Mutating a minibinder against mouse group XIIB secretory phospholipase A2-like protein

A tryptophan marks one helical stretch of the binding site on mouse group XIIB secretory phospholipase A2-like protein. The rest of the site is largely nonpolar helices and loops, with a few acidic residues among them. Nothing here is measured in an experiment; structures and binding outcomes are all computed.

Target sequence: QSDPSPKEEESYSDWGLRQLRGSFESVNSYVDSFMELLGGKNGVCQYRCRYGKAPMPRPGYKAQEPNGCSSYFLGIKVPGSMDLGIPAMTKCCNQLDVCYDTCGANKYRCDAKFRWCLHSICSDLKRTLGFVSNVEAACDSLADTVFNTVWTLGCRPFMNSQRAACICAEEEKEEL

Starting binder, 64 residues in two helices: GLSEEEKKKEILKKVIEEEIKKLIKIIKEAIEDPDMDPEEKLEIIALANFIIGINLIIYHIISR

Folding the sequences together gives this model.
Amino acid sequence: QSDPSPKEEESYSDWGLRQLRGSFESVNSYVDSFMELLGGKNGVCQYRCRYGKAPMPRPGYKAQEPNGCSSYFLGIKVPGSMDLGIPAMTKCCNQLDVCYDTCGANKYRCDAKFRWCLHSICSDLKRTLGFVSNVEAACDSLADTVFNTVWTLGCRPFMNSQRAACICAEEEKEEL
Amino acid sequence: GLSEEEKKKEILKKVIEEEIKKLIKIIKEAIEDPDMDPEEKLEIIALANFIIGINLIIYHIISR
């Protein structure tokens, strides 16, 4: 019998929240610790051609298939009957990737839609599962932590996606 | 040859992996707990999956 038991009986809601509170705090902690270490923030993060000209979609461009911030990446398998959150997170992540891969996109609008997507998951979980108010607030806070991470660290990935998806017509014509 | 920033990203990736392992253990224990109320099982599993998703998103961004 394994009894590392974080819980005995009783207050089972409190037991579970106590276990997950540590995980909420861990994410916030490592994000805070690494924001300073991973570099400074960019200014305006928008892809533009020379002299501020708007780029055009690259003909024939095929974006890499979004991987939904893949749960398979670490060998994670959750039984389908118990997988209530990861498909929704995958959807949010795919939408963000598609937004970043759309030539001419505004990163901050992409990130705002992503934030809303994450908060909607928290709201849906509360509505579906009857969370107490403080659990939803913790969920929303963690969603904002992820949003801030994407906002702060996502410029280089965004610009790389834009460069692949876009062409600067005048620059290309000068070569041809 | 990893640069300082690459070394820091590798440390973060390992922290994230350890958090996900802990969350998977929480899910497994909830599934296997015969005394836990079914509604509380569902709540814990759903929240743990959400937090796993959060960790995977951060992993994704720092890996791009």

The binder's first helix lies along target Tyr30, Phe34 and Leu38. Its second runs from target Phe131, past Met89 and Leu142, to Asp97 and Asp101. Each variant is made from the best design so far, called the parent. Mutated residues always belong to the binder, and the residues they touch belong to the target.

The first variant changes asparagine 49 to leucine and isoleucine 61 to phenylalanine, both in the second helix. Asn49 hydrogen bonds to the Met82 backbone and touches Ile86, while Ile61 rests on Val150. Following these mutations, the binder is predicted to bind far less tightly, and the parent stays. No reliable complex emerges, so a lost hydrogen bond and crowding at Val150 are only possible explanations.

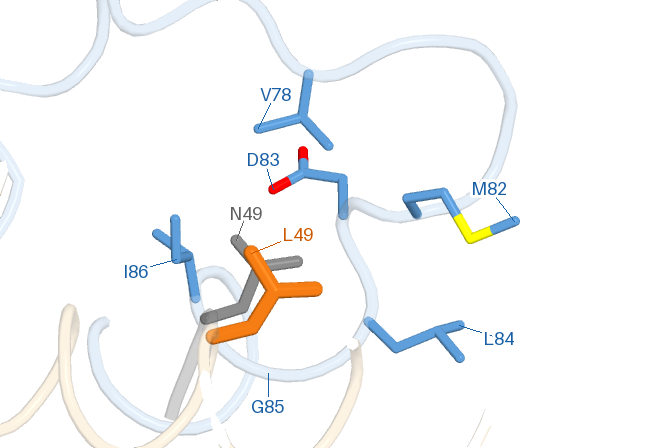
Asparagine 49 to leucine near target Met82 and Ile86, with the old side chain gray, the new one orange and target residues blue. The close-ups each come from a single predicted structure, whose polar contacts are dashed; the text follows the consensus of the predictions, so the two can differ.

Next come lysine 8 to glutamine, in the first helix, and histidine 60 to tyrosine. Lys8 touches Leu37; His60 sits against Cys69 and Cys93 and hydrogen bonds to Asp97. With both mutations, recognition of the target is expected to deteriorate, so neither is kept. The binder cannot be placed with confidence. Tyrosine may be too long to reproduce histidine's bond to Asp97.

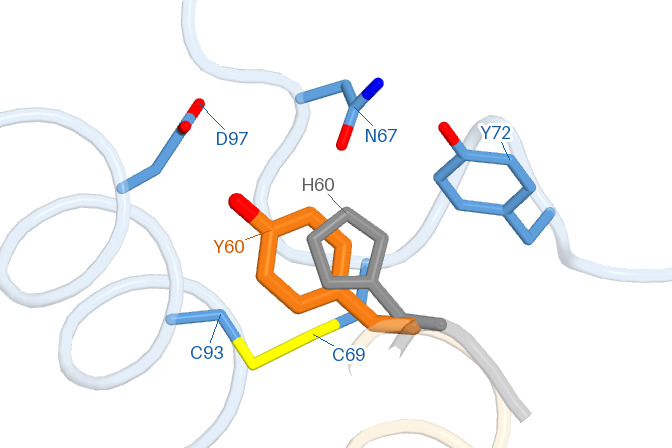
Histidine 60 to tyrosine beside target Cys69, Cys93 and Asp97.

Leucine 42 to glutamate is paired with leucine 56 to lysine. Leu42 only grazes Met82, Leu84 and Leu129, and Leu56 lies on the loop residues Ser71 and Leu74. According to the model, the pair likely enhances binding greatly, and this variant becomes the parent. Glu42 settles against Leu129, Lys56 just brushes Cys69, Ser70 and Leu84, and binder Asn49 now bonds to the Gly85 backbone. Charged side chains may suit these apparently peripheral positions, but the contacts do not explain so large a gain.

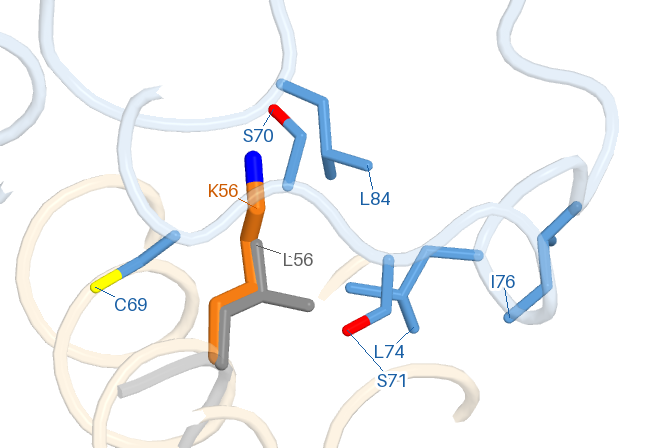
Leucine 56 to lysine near target Ser70, Ser71 and Leu74.

On this parent, lysine 8 to glutamine accompanies phenylalanine 50 to aspartate. Lys8 touches Leu37 and Leu38 and bonds to the Leu37 backbone. Phe50 occupies a pocket lined by Ile86, Met89, Ile121, Cys122, Leu125 and Cys139. The variant is computed to bind far less strongly than the parent and is dropped. Its placement is uncertain, but burying a carboxylate in a nonpolar pocket is probably costly.

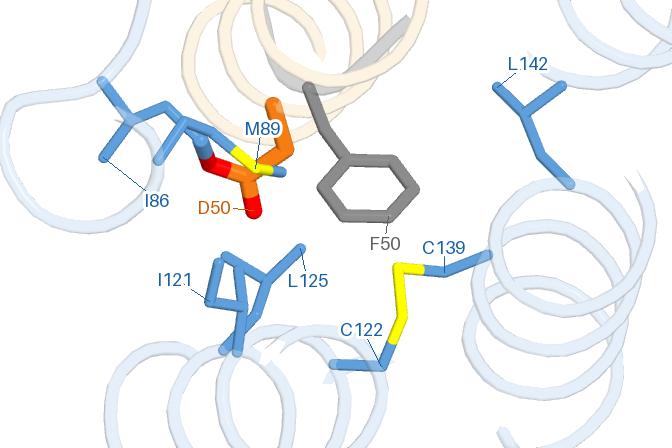
Phenylalanine 50 to aspartate among target Met89, Ile121, Leu125 and Cys139.

The next mutations are asparagine 49 to tyrosine and isoleucine 62 to valine. Asn49 bonds to the Gly85 backbone, and Ile62 touches Phe34. Against the target, this form is predicted to perform far worse than the parent, which stays. Tyr49 bonds to the backbone of Val78, Pro79 and Gly80, while Val62 has no lasting partner. The new bonds may not repay the cost of fitting a ring against this loop, or of losing the Phe34 contact at position 62.

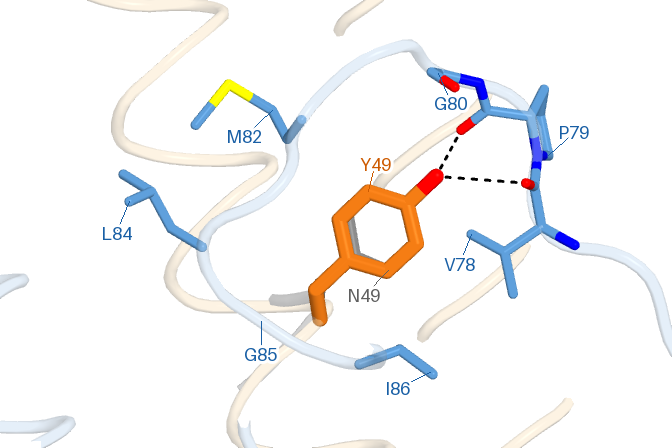
Asparagine 49 to tyrosine beside target Val78, Pro79, Gly80 and Gly85.

Phenylalanine 50 to leucine comes with lysine 56 to tryptophan. Phe50 fills its pocket, whereas Lys56 hardly reaches the target's loops. After these mutations, modelled binding is far weaker, and both are discarded. Leu50 keeps only Met89 and Cys139. Trp56 presses on Gly68, Cys69 and Phe73, and binder Glu5 loses its salt bridge to Arg156. An underfilled pocket or a shift forced by the bulky indole could be responsible.

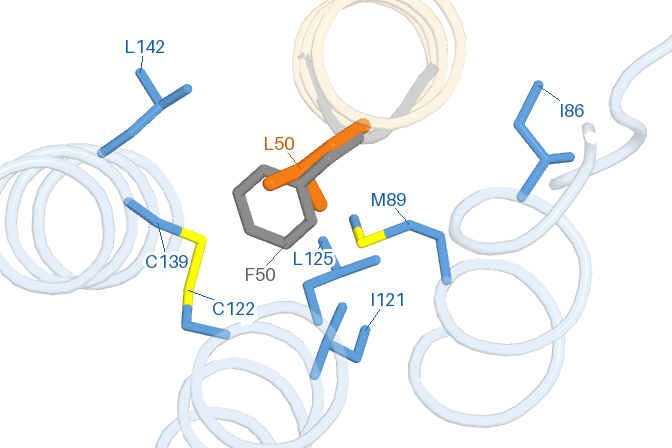
Phenylalanine 50 to leucine among target Met89, Ile121, Cys122 and Cys139.

Another variant carries lysine 21 to leucine and isoleucine 52 to tyrosine. Lys21 skims Ile76, and Ile52 rests on Leu84. Should both be made, predicted recognition deteriorates, so the parent stands. Leu21 remains marginal, and Tyr52 spreads over Phe73, Leu84 and Gly85. Binder Leu12 leaves Phe34 and binder Ile16 leaves Tyr30, suggesting that the added loop contacts come at the expense of the first helix.

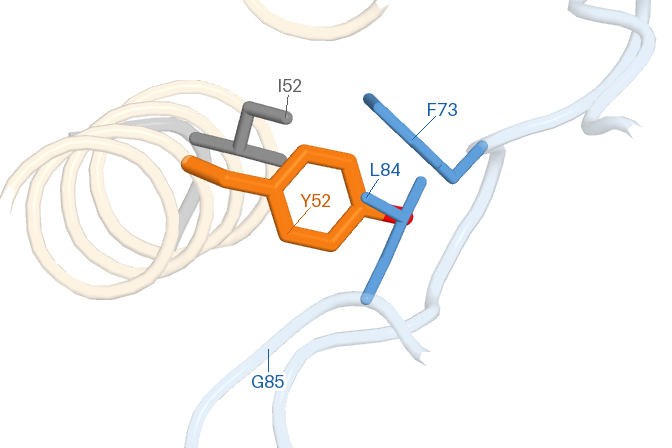
Isoleucine 52 to tyrosine beside target Phe73, Leu84 and Gly85.

Lysine 9 to tryptophan is combined with isoleucine 57 to valine. Lys9 touches Phe34 and sits near the similarly charged Arg156; Ile57 reaches Cys69, Cys93, Phe114 and Val146. From what the model says, the pair likely diminishes binding, and it is not kept. Trp9 covers Phe34, Leu37 and Leu38, but Val57 meets only Met89 and Phe114. Looser packing there, along with loss of the binder's Glu5 salt bridge, may outweigh any relief of repulsion.

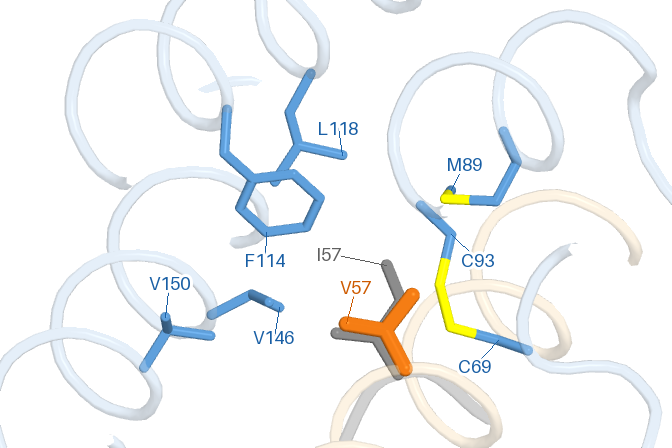
Isoleucine 57 to valine among target Cys69, Met89, Phe114 and Val146.

Next are glutamate 29 to lysine and isoleucine 54 to alanine. Glu29, late in the first helix, scarcely meets Trp15, while Ile54 contacts Met89, Leu142 and Val146. The variant is predicted to bind more strongly than the parent and replaces it. Lys29 lies against Trp15, Ala54 retains only Leu142, and binder Phe50 gains Leu142. Lysine often pairs well with an indole ring, and alanine may give Phe50 room to settle, though the two effects cannot be separated.

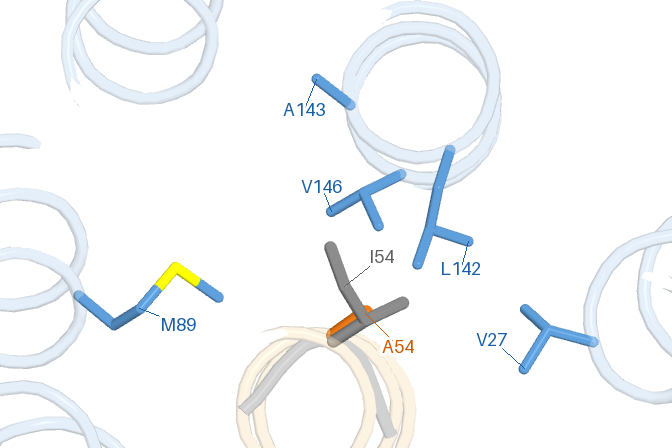
Isoleucine 54 to alanine near target Met89, Leu142 and Val146.

That parent receives lysine 8 to alanine and glutamate 43 to lysine. Lys8 touches Leu37 and Leu38, and Glu43 touches Phe131. This form performs slightly better in the computation and is carried forward. Ala8 tucks against Phe34 and Leu38, while Lys43 spans Tyr12, Leu129 and Phe131. Lysine's longer hydrocarbon stem plausibly suits this aromatic patch, although Ala8 may contribute too.

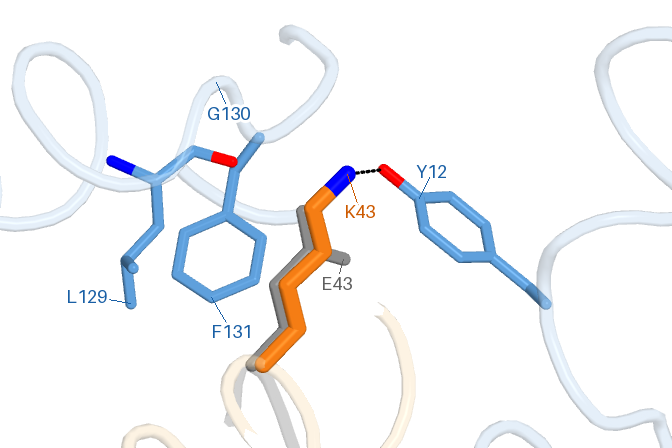
Glutamate 43 to lysine beside target Tyr12, Leu129 and Phe131.

Alanine 8 to methionine is then paired with phenylalanine 50 to proline. Ala8 sits on Phe34 and Leu38, and Phe50 is in its pocket, which now includes Leu142. Following these mutations, the binder is expected to bind far less tightly, and the parent stays. Met8 adds Leu37, but Pro50 makes only glancing contact with Met89, Leu125 and Leu142. Proline probably leaves the pocket empty and, lacking a backbone amide hydrogen, may distort the helix.

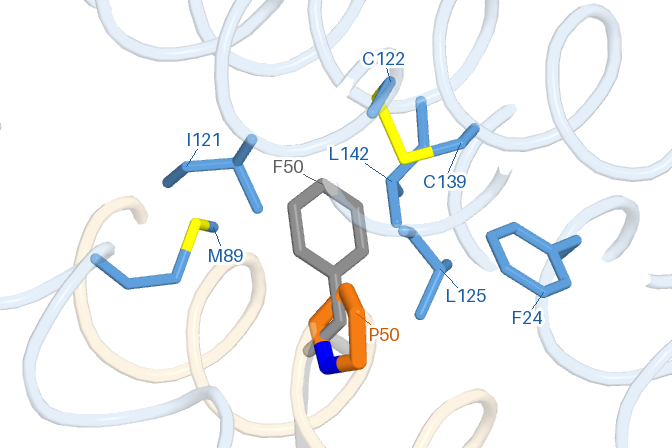
Phenylalanine 50 to proline among target Met89, Leu125 and Leu142.

Phenylalanine 50 to tyrosine and alanine 54 to leucine alter neighbouring helical turns, where both old residues touch Leu142. With both made, predicted recognition continues about unaltered, and the parent is retained. Tyr50 keeps most of the pocket and bonds to the Cys139 backbone, while Leu54 reaches Met89, Leu118, Leu142 and Val146. The region seems to accept this extra bulk without rewarding it.

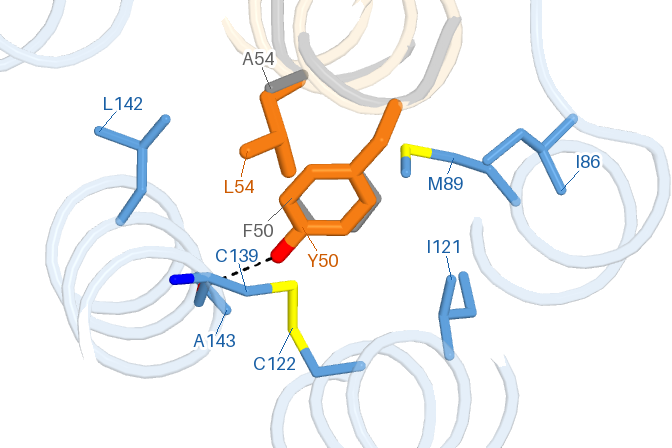
Phenylalanine 50 to tyrosine and alanine 54 to leucine near target Met89, Cys139 and Leu142.

The next variant has glutamate 5 to glutamine and phenylalanine 50 to isoleucine. Glu5 touches Leu38 and forms the salt bridge to Arg156; Phe50 reaches Ile121, Cys122 and the rest of its pocket. The model suggests little or no effect on binding, so the parent stays. Gln5 keeps Leu38 without the bridge, and Ile50 touches just Gly85 and Met89. The contacts do not explain this tolerance, but neither the ring nor the bridge appears indispensable.

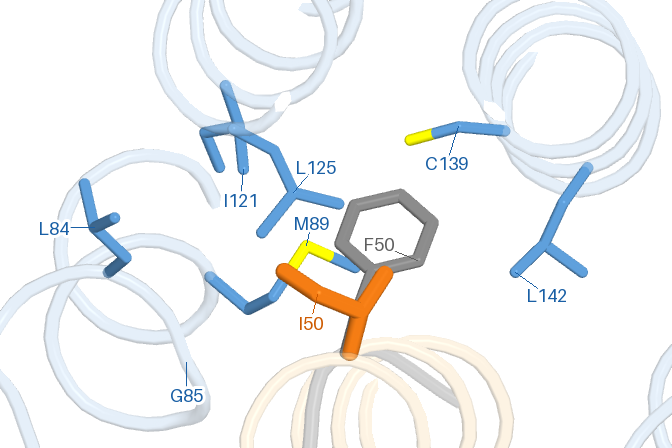
Phenylalanine 50 to isoleucine near target Gly85, Met89 and Ile121.

Glutamate 42 to leucine, a reversion, accompanies histidine 60 to asparagine. Glu42 rests on Leu129, and His60 touches Gly68 and Cys93 while bonding to Asp97. In the prediction, the variant probably binds less strongly than the parent, and it is set aside. Leu42 contacts Met82, Leu84 and Leu129, and Asn60 bonds instead to Ser70 and the Cys69 backbone. Losing the Asp97 bond is a plausible cost, though the reversion may also matter.

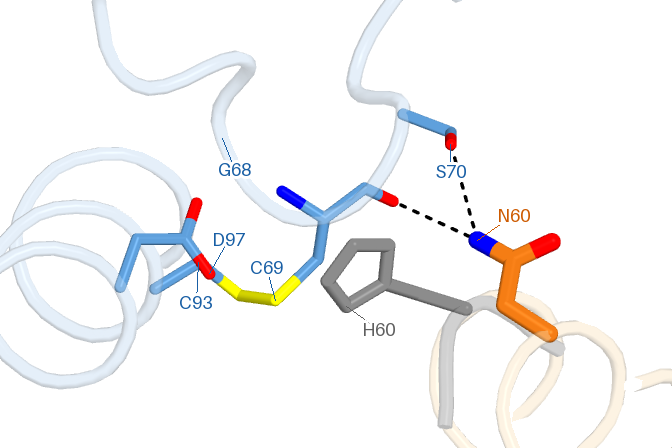
Histidine 60 to asparagine beside target Cys69, Ser70 and Asp97.

Asparagine 49 to leucine returns, now with lysine 56 to alanine. In this parent, Asn49 bonds to the Met82 backbone and touches Ile86, and Lys56 lies on Phe73. The modelled form performs on a par with the parent, which stays. Leu49 nestles among Met82, Leu84, Gly85 and Ile86, and Ala56 keeps Phe73. Nonpolar contact may replace the hydrogen bond. This casts suspicion on binder Phe61 in the first variant, although that had a different parent.

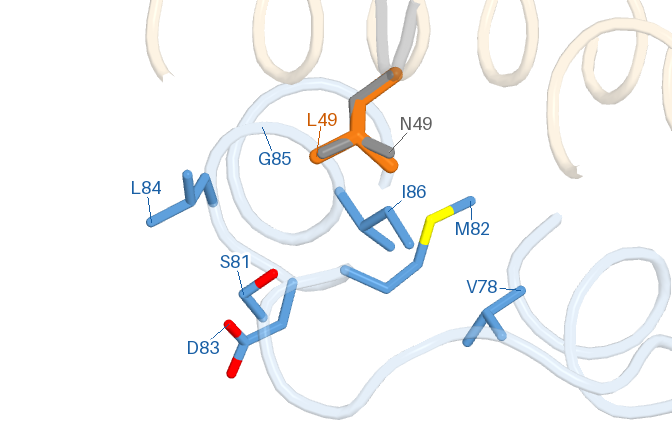
Asparagine 49 to leucine beside target Met82, Leu84, Gly85 and Ile86.

Lysine 43 to glutamate is next combined with asparagine 49 to leucine. Lys43 spans Tyr12, Leu129 and Phe131, and Asn49 holds the Met82 backbone. After these mutations, the binder is predicted to bind less tightly, and neither is kept. Glu43 retains only Phe131, while Leu49 meets Phe73, Val78 and Ile86. Since Leu49 is tolerated in the preceding variant, losing Lys43 is the likelier cause.

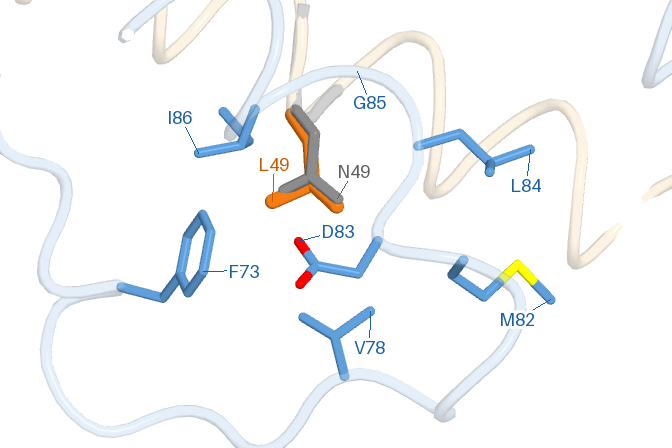
Asparagine 49 to leucine near target Phe73, Val78 and Ile86.

Glutamate 5 to aspartate comes with lysine 56 to methionine. Glu5 contacts Leu38 and Arg156, and Lys56 contacts Phe73. Should both be made, recognition is expected to remain about the same, so the parent stands. Asp5 keeps Leu38 but loses the salt bridge, and Met56 touches Ser70, Leu74 and Ile86. Both positions appear to allow some variation.

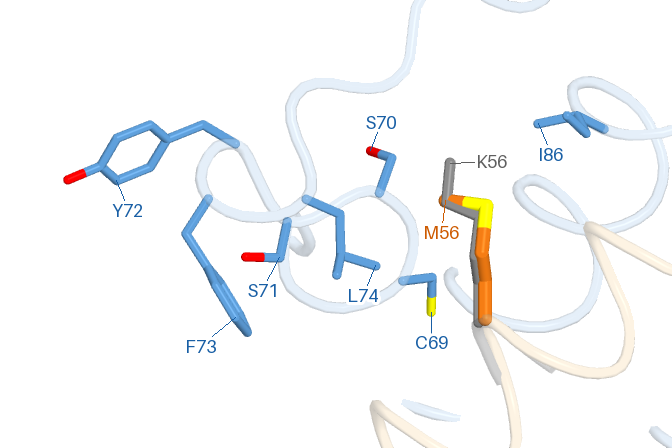
Lysine 56 to methionine near target Ser70, Phe73, Leu74 and Ile86.

Phenylalanine 50 to tryptophan is paired with arginine 64 to lysine. Phe50 occupies its pocket. Arg64, at the binder's C terminus, forms salt bridges with Asp97 and Asp101, bonds to Ser161 and lies against Tyr100 and Pro157. This form is computed to perform worse than the parent and is dropped. Trp50 extends to Phe24, Leu118 and Ala143, but Lys64 only brushes Asn67, Tyr72 and Pro157. Lysine's amine probably cannot replace the network made by arginine's broad guanidinium group, and tryptophan may also crowd the pocket.

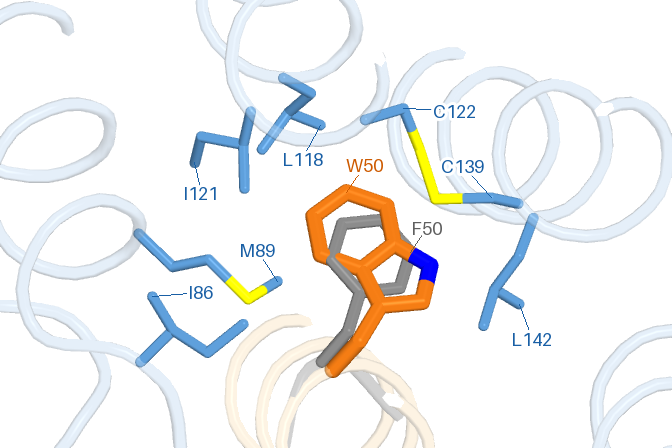
Phenylalanine 50 to tryptophan among target Met89, Leu118, Ile121 and Cys139.

The best design overall carries lysine 8 to alanine, glutamate 29 to lysine, leucine 42 to glutamate, glutamate 43 to lysine, isoleucine 54 to alanine and leucine 56 to lysine. It is predicted to bind far better than the start, with a confidently modelled interface.

Final sequence: GLSEEEKAKEILKKVIEEEIKKLIKIIKKAIEDPDMDPEEKEKIIALANFIIGANKIIYHIISR

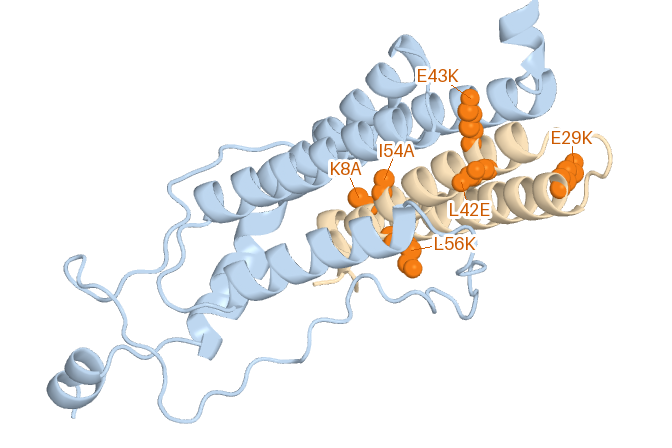
The whole final complex, with the target pale blue, the binder pale orange and side chains that differ from the start as orange spheres.

The predictions favor a second helix with a nonpolar face, formed by binder Leu47, Phe50, Ile51, Ile57 and Ile61, backed by first-helix contacts with target Tyr30 and Phe34. Position 50 suits phenylalanine, with tyrosine and isoleucine tolerated in the pairings tried. Alanine suffices at 54. At the target's acidic patch, they favor histidine at binder position 60 and arginine at 64. Around the edge, they favor lysines at 29 and 43 against target aromatic rings, alanine at 8, and glutamate at 42 together with lysine at 56, where alanine or methionine also appears acceptable.

The predictions disfavor aspartate or proline at 50, as well as variants with leucine or tryptophan there, valine at 57, or large aromatic side chains at 49, 52, 56, 60 or 61. Because the mutations come in pairs, these single-position preferences remain inferences.